User: What is the target, and where does the binder sit on it?

Expert: The target is bacterial NGG1p interacting factor NIF3. The modelled site combines helix surfaces, an acidic loop near the C-terminus and a hydrophobic patch of strand and loop residues. All structures and binding outcomes here are computational estimates, and none has been measured.

User: The target sequence is: MYKFVFFIPEEYKENMKKSLFEAGAGKYENYDMCSFEVKGTGQFRPLTGSDPFLGKTGEMETVAEYRIEMLCSAEYIENVVEILLKEHPYEEPAYEIYKVYDKRIFQN

The starting nanobody, numbered sequentially rather than by an antibody scheme, is: QWQLVESGGGLVQAGGSLRLSCTASGFPVSSYTMGWYRQTAGNEREWVAFIKRNGITNYADSVKGRFTISRDNAKNTVYLQMNSLKPEDTAVYYCATLDGQLFFSFIYWGQGTPVTVSS

Modelled complex:
Amino acid sequence: MYKFVFFIPEEYKENMKKSLFEAGAGKYENYDMCSFEVKGTGQFRPLTGSDPFLGKTGEMETVAEYRIEMLCSAEYIENVVEILLKEHPYEEPAYEIYKVYDKRIFQN
Amino acid sequence: QWQLVESGGGLVQAGGSLRLSCTASGFPVSSYTMGWYRQTAGNEREWVAFIKRNGITNYADSVKGRFTISRDNAKNTVYLQMNSLKPEDTAVYYCATLDGQLFFSFIYWGQGTPVTVSS
């Protein structure tokens, strides 16, 4: 089982979630469309030679984005990643995939 | 120097069509996600459509089936074909370049072209 995490601006968020749920993310037992999201602030400082960046070298920048998390089984994870990369507005979107234990392995 | 110049806006009757153009200077449109946004008075800018480097397109639900984004790399130009226009489509339309990487992006804006759809 995986935890799938990605970052996306607010205006694209609901369409992306819909596409990822249809691809098989966010299914858990007798529930579907399961996700968690939080609005956050990304920051970065461009350095000399940063390409294709239009901001000012040496000045810290901040951007508002959502961090979105979904559980995803191994059956669906490749399709889920493919849909994210296809439909995300960024050419190189941030996403991470964590292998997680099913909490039920600790039950007697 | 990067520049985006929109054209093709104007007044059109409901049900009509318009084609917006956005010509870029200083960079190739084929290297970035290019998009169209719109803004009505007193509201935030709203995403309309984008086209990725690989040619994949995406649309806001409010315009799916009516609007088509396309790109001509030889002319360094992005288009928005707007069909079946409604009064609700009245807005200033902006061309934008999205320089998106990792957790962050910048949006580089054009100056905008006004569109008015009369009933």

Call the best design so far the template. Binder T33 in CDR1 hydrogen-bonds to target E91 and the P89 backbone, while binder F106 in CDR3 lies against target F44, F53, G55 and E61. Is T33R with F106K bad news for binding?

Expert: Yes, predicted binding weakens, so the template stays. The variant has no reliable modelled position. Losing either the threonine's hydrogen bonds or the aromatic contacts could be responsible.

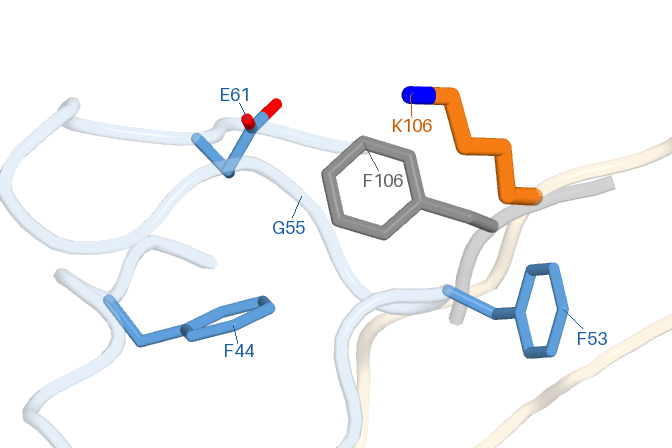
F106K is shown with the old side chain in gray, the new one in orange, and target F44, F53, G55 and E61 in blue. The close-ups each come from a single predicted structure, whose polar contacts are dashed; the description keeps to bonds found in a majority of the models.

User: Binder I56 in CDR2 touches target K86, and T33 bonds to target P89 and E91. Would a variant with T33Q and I56Q bind weaker than the template, or stronger?

Expert: Much weaker, by prediction, so both edits are dropped. No dependable complex emerges. Glutamine may be too long to reproduce threonine's bonds, or too polar to replace isoleucine.

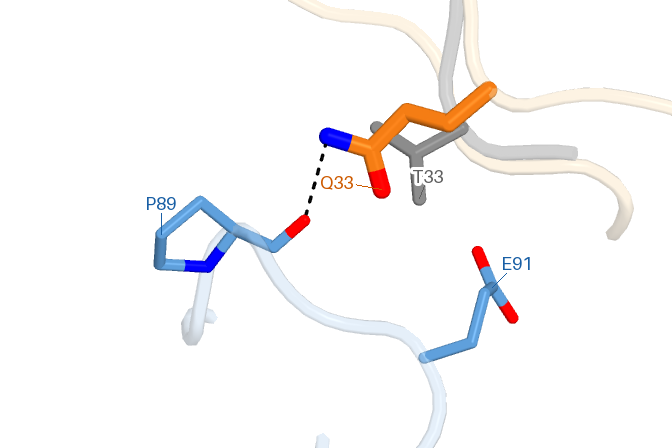
T33Q is shown with target P89 and E91.

User: Binder I107 in CDR3 has no consistent target contact. Is the binder improved by I107Y?

Expert: It appears so, with a large predicted gain, and this becomes the template. Y107 hydrogen-bonds to target E11 and Y12, and binder framework residue W47 gains contact with E11. Tyrosine's reach and hydroxyl probably turn an idle position into an anchor on this helix.

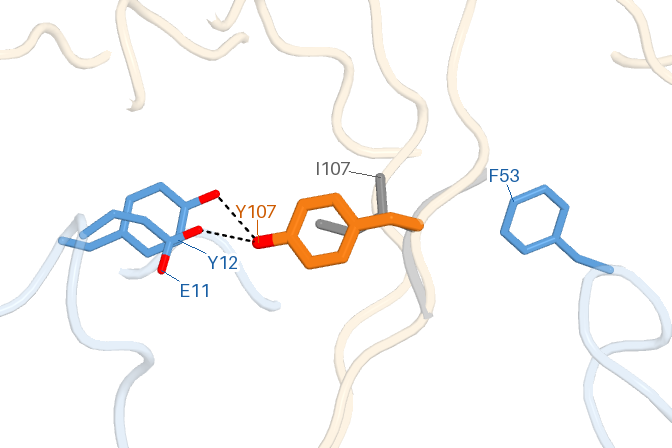
I107Y is shown with target E11, Y12 and F53.

User: Binder L98 in CDR3 rests against target P89 and Y90. Identify the impact of L98H on binding strength.

Expert: Predicted strength decreases, so leucine stays. H98 touches target P9, Y12 and Y90 and hydrogen-bonds to Y12. However, binder T33 loses its bond to target E91, and binder D99, while bonding to the E91 backbone, brings two negative charges together. These shifts may outweigh the new contacts.

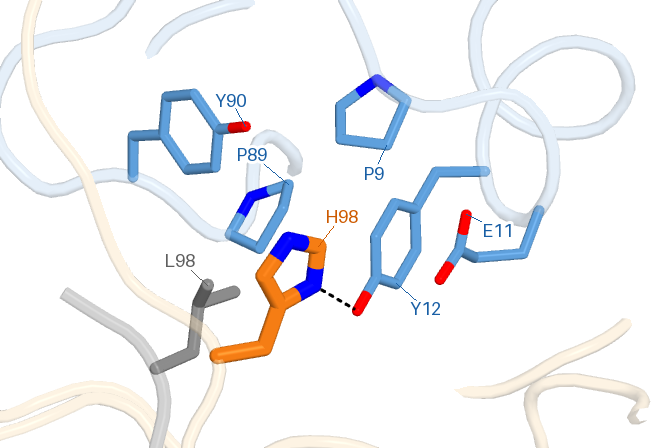
L98H is shown with target P9, Y12, P89 and Y90.

User: In CDR2, binder F50 contacts target Y12 and P89. Binder R53 meets target E91 through packing, a salt bridge and its own backbone. Sort F50W with R53I into stronger binder, weaker binder or no change.

Expert: Weaker binder, as modelled, and neither edit is kept. W50 adds contacts with target E87 and H88, while I53 keeps the backbone hydrogen bond and packing but cannot form a salt bridge. The larger ring may fit less comfortably, though the edits' effects cannot be separated.

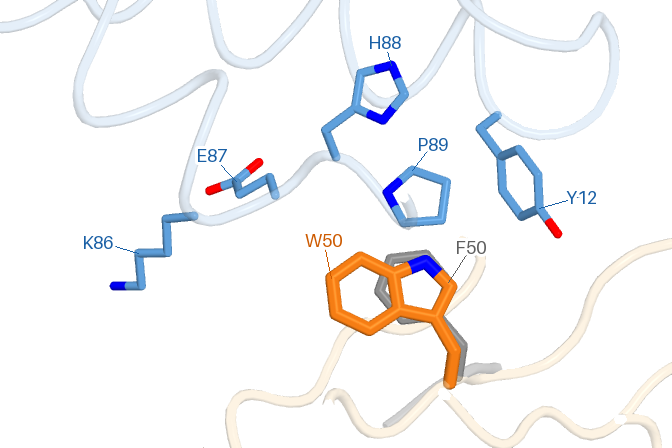
F50W is shown with target Y12, E87, H88 and P89.

User: Starting from those same contacts, is F50M with R53H bad news for binding?

Expert: Yes, predicted binding falls sharply, and the template stands. The binder cannot be placed with confidence, so contacts offer no explanation. Flexible methionine may be a poor substitute for a flat ring against target Y12 and P89, but R53H could also contribute.

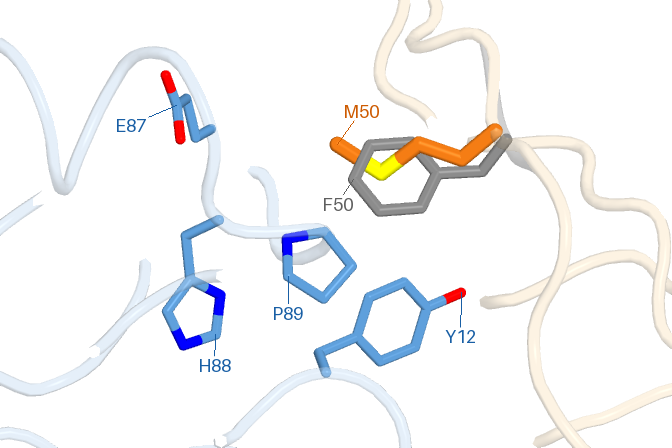
F50M is shown with target Y12, E87, H88 and P89.

User: In CDR3, binder Q101 only grazes target Y90 and E92, and F106 now contacts target F44 and F53. Would Q101R with F106R bind weaker or stronger?

Expert: Stronger, the predictions say, and both edits enter the template. R101 still only brushes the same residues, R106 lies along target L54 and G55, and binder D99 gains contact with L54. Extra positive charge may suit this acidic site, but neither edit can take the credit alone.

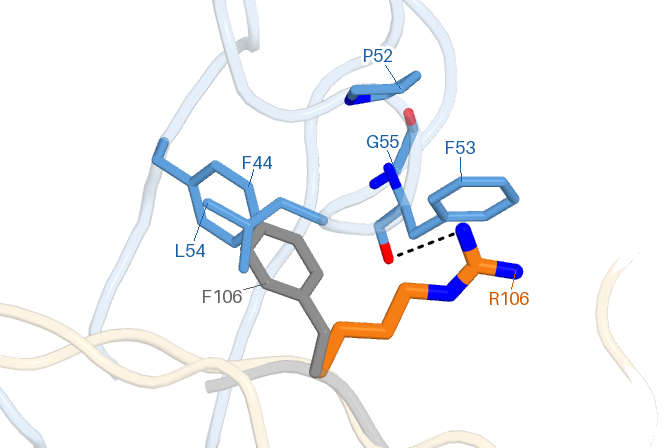
F106R is shown with target F44, F53, L54 and G55.

User: Binder R53 now leans on target E91 and bonds to it through the binder backbone. Is the binder improved by R53S?

Expert: It appears not; predicted binding is about the same, and arginine stays. S53 keeps the backbone bond and adds a side-chain hydrogen bond to E91, which may make up for the lost packing.

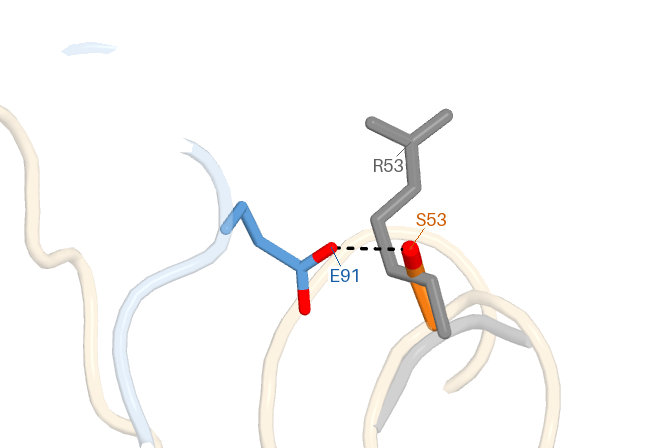
R53S is shown with target E91.

User: Binder G100 in CDR3 shares a backbone-to-backbone hydrogen bond with target E91. Identify the impact of G100L.

Expert: Computed binding strength decreases greatly, so glycine stays. L100 keeps the bond and also touches E91, while binder L98 loses contact with target Y90. Other contacts appear too, so the contacts alone do not explain the drop. The loop may need glycine's small size or backbone freedom.

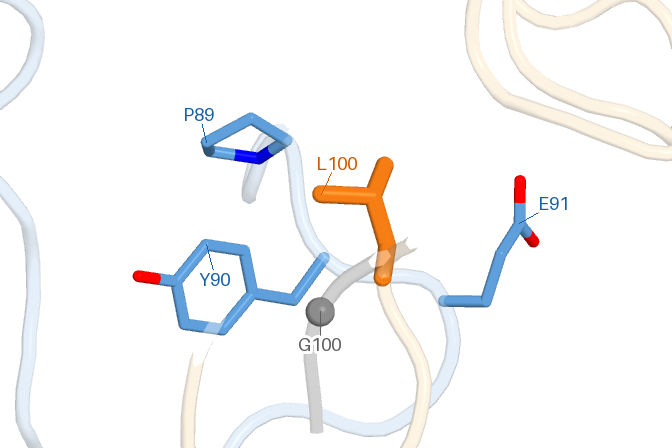
G100L is shown with target P89, Y90 and E91.

User: In CDR3, binder F103 contacts target F7, and binder S105 touches and hydrogen-bonds to target Y90. Sort F103Y with S105L into stronger, weaker or no change.

Expert: Essentially no change is predicted, and neither edit is kept. Y103 touches target F7 and A94. L105 touches target P9 and Y90 but gives up the hydrogen bond. The added packing may offset that loss and others nearby.

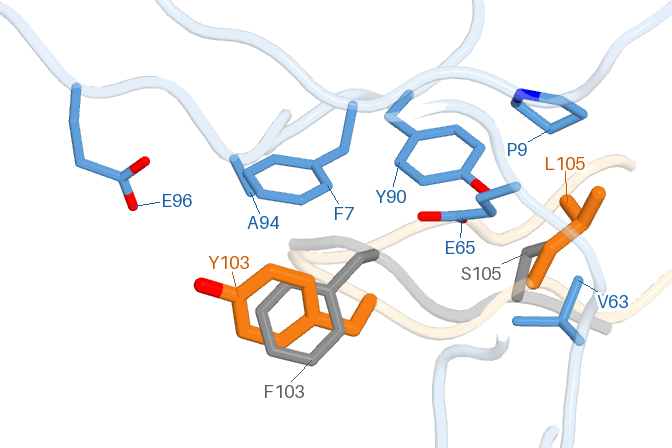
F103Y and S105L are shown with target F7, P9, Y90 and A94.

User: Also in CDR3, binder L102 pairs its backbone with target E92 and A94 and rests on A94, while binder F104 contacts target F44. Would L102F with F104Y bind weaker or stronger?

Expert: Probably neither; the predictions are roughly equal, and the template stays. F102 bonds to and touches E92 but loses A94. Y104 keeps F44, reaches target F53 and G55, and hydrogen-bonds to the L54 and G55 backbones. Gains and losses may cancel.

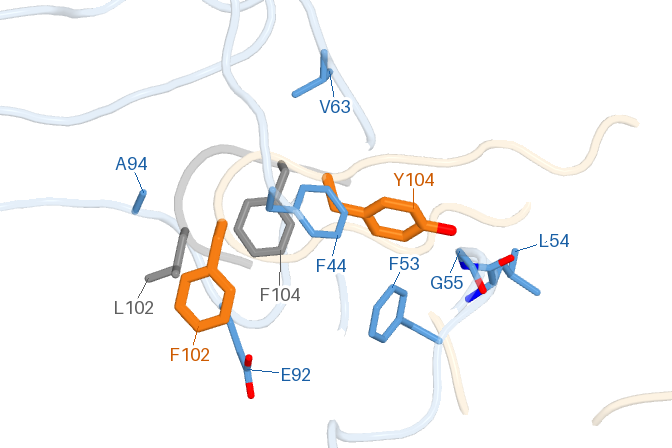
L102F and F104Y are shown with target F44, F53, L54, G55, E92 and A94.

User: Binder I56 still sits against target K86. Is the binder improved by I56F?

Expert: It appears so; predicted binding strengthens, and this becomes the template. F56 lies against target E87. Binder K52 gains a bond to the target K86 backbone and contacts with E87 and H88, although binder N58 loses its bond to E87. The ring may seat CDR2 better against this helix end.

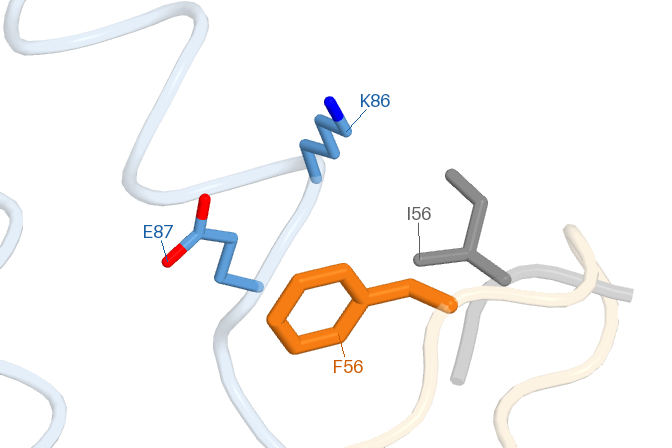
I56F is shown with target K86 and E87.

User: Binder T33 still hydrogen-bonds to target E91 and the P89 backbone. Identify the impact of T33K alone.

Expert: Predicted binding strength decreases steeply, so threonine stays. K33 touches P89 and bonds to target Y12, but both original bonds disappear. Together with the variants containing T33R and T33Q, this suggests that a short hydrogen-bonding side chain fits here and long ones do not, even with a charge opposite to E91.

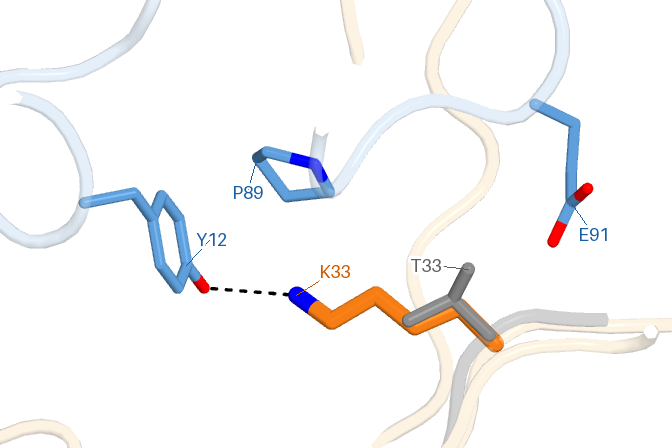
T33K is shown with target Y12, P89 and E91.

User: Binder G100 bonds to the target E91 backbone. Binder F104 now touches target F44 and V63, and its backbone bonds to E65. Sort G100A with F104Y into stronger, weaker or no change.

Expert: Weaker, by prediction, and both are dropped. A100 touches target Y90 but loses the E91 bond, Y104 retains only F44, and binder L102 loses its bond to target A94. Given G100L and the earlier neutral pair containing F104Y, alanine is the likelier cause, though this variant does not isolate it.

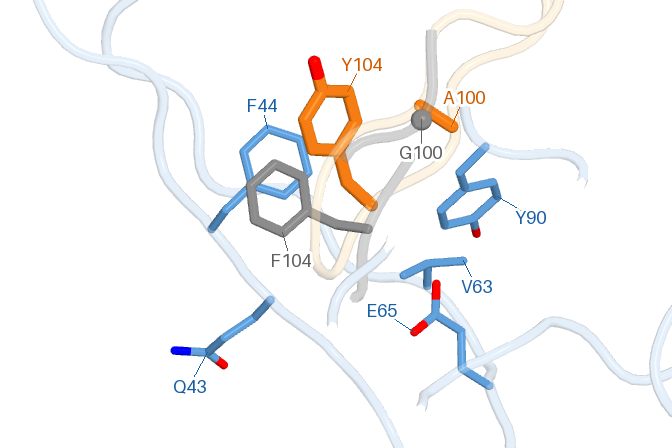
G100A and F104Y are shown with target F44, V63, E65 and Y90.

User: Binder L98 contacts target P89 and Y90. Is L98V bad news for binding?

Expert: Yes, binding is expected to weaken, so leucine stays. V98 touches Y90 but no longer reaches P89. Histidine also loses P89, which suggests that leucine's shape suits spanning both rings.

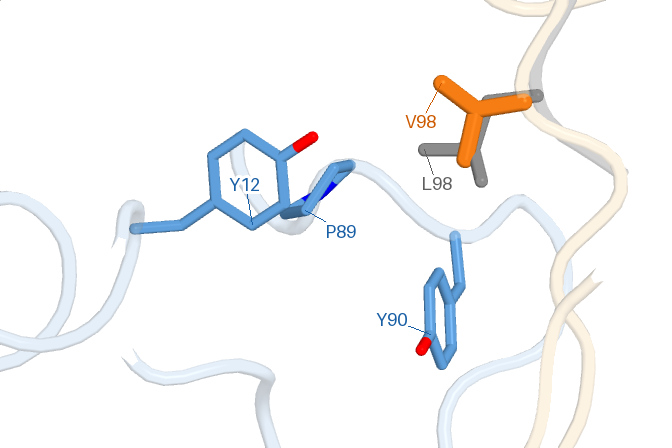
L98V is shown with target Y12, P89 and Y90.

User: Binder F56 lies against target E87. Would the F56N variant bind weaker than the template, or stronger?

Expert: Weaker, as computed, so phenylalanine stays. N56 touches target K86 instead. Binder N58 regains its bond to target E87, but binder K52 and N54 lose theirs to the K86 backbone. A small polar side chain probably supports this part of CDR2 less well than the ring.

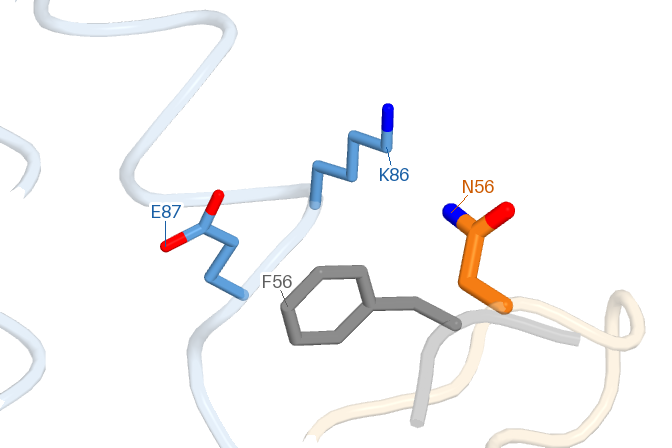
F56N is shown with target K86 and E87.

User: Which design comes out best overall?

Expert: The one carrying I56F, Q101R, F106R and I107Y. It is predicted to bind far better than the start, with a confidently modelled interface. Its sequence is: QWQLVESGGGLVQAGGSLRLSCTASGFPVSSYTMGWYRQTAGNEREWVAFIKRNGFTNYADSVKGRFTISRDNAKNTVYLQMNSLKPEDTAVYYCATLDGRLFFSRYYWGQGTPVTVSS

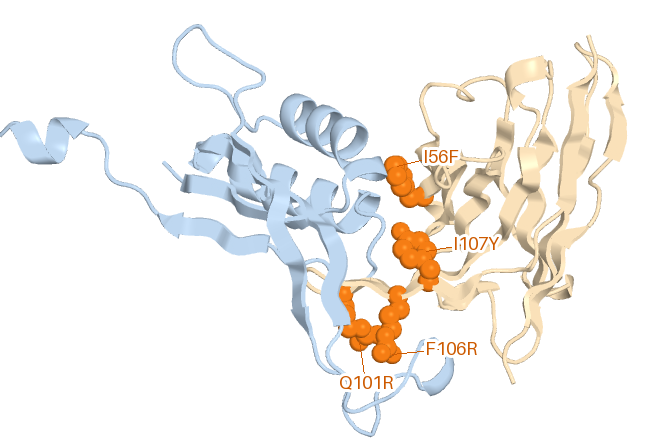
The whole final complex is shown with the target in pale blue, the binder in pale orange and the side chains that differ from the start as orange spheres.

User: What does this target want from a binder?

Expert: The predictions favor a close fit along the target loop from P89 to A94. On the binder, that means short, polar T33, leucine at 98, glycine at 100 and backbone pairing through L102. Position 53 bonds to target E91 through its backbone and accepts serine as well as arginine.

At the helices, they favor aromatic binder residues: Y107 hydrogen-bonding to target Y12, W47 and F50 against that same tyrosine, and F56 on target E87, with binder K52 bonding to the nearby backbone. Binder F103 and F104 cover target F7, F44 and V63, and each tolerates tyrosine within a paired edit. Arginines at 101 and 106 are favored as a pair, and in the final model they form salt bridges with target E92 and E61, respectively.

The predictions argue against long side chains at 33, replacing glycine at 100, valine or histidine at 98, asparagine at 56, and the joint replacements tried at 50 and 53. They also caution against chasing extra contacts at the cost of the existing fit along the target loop.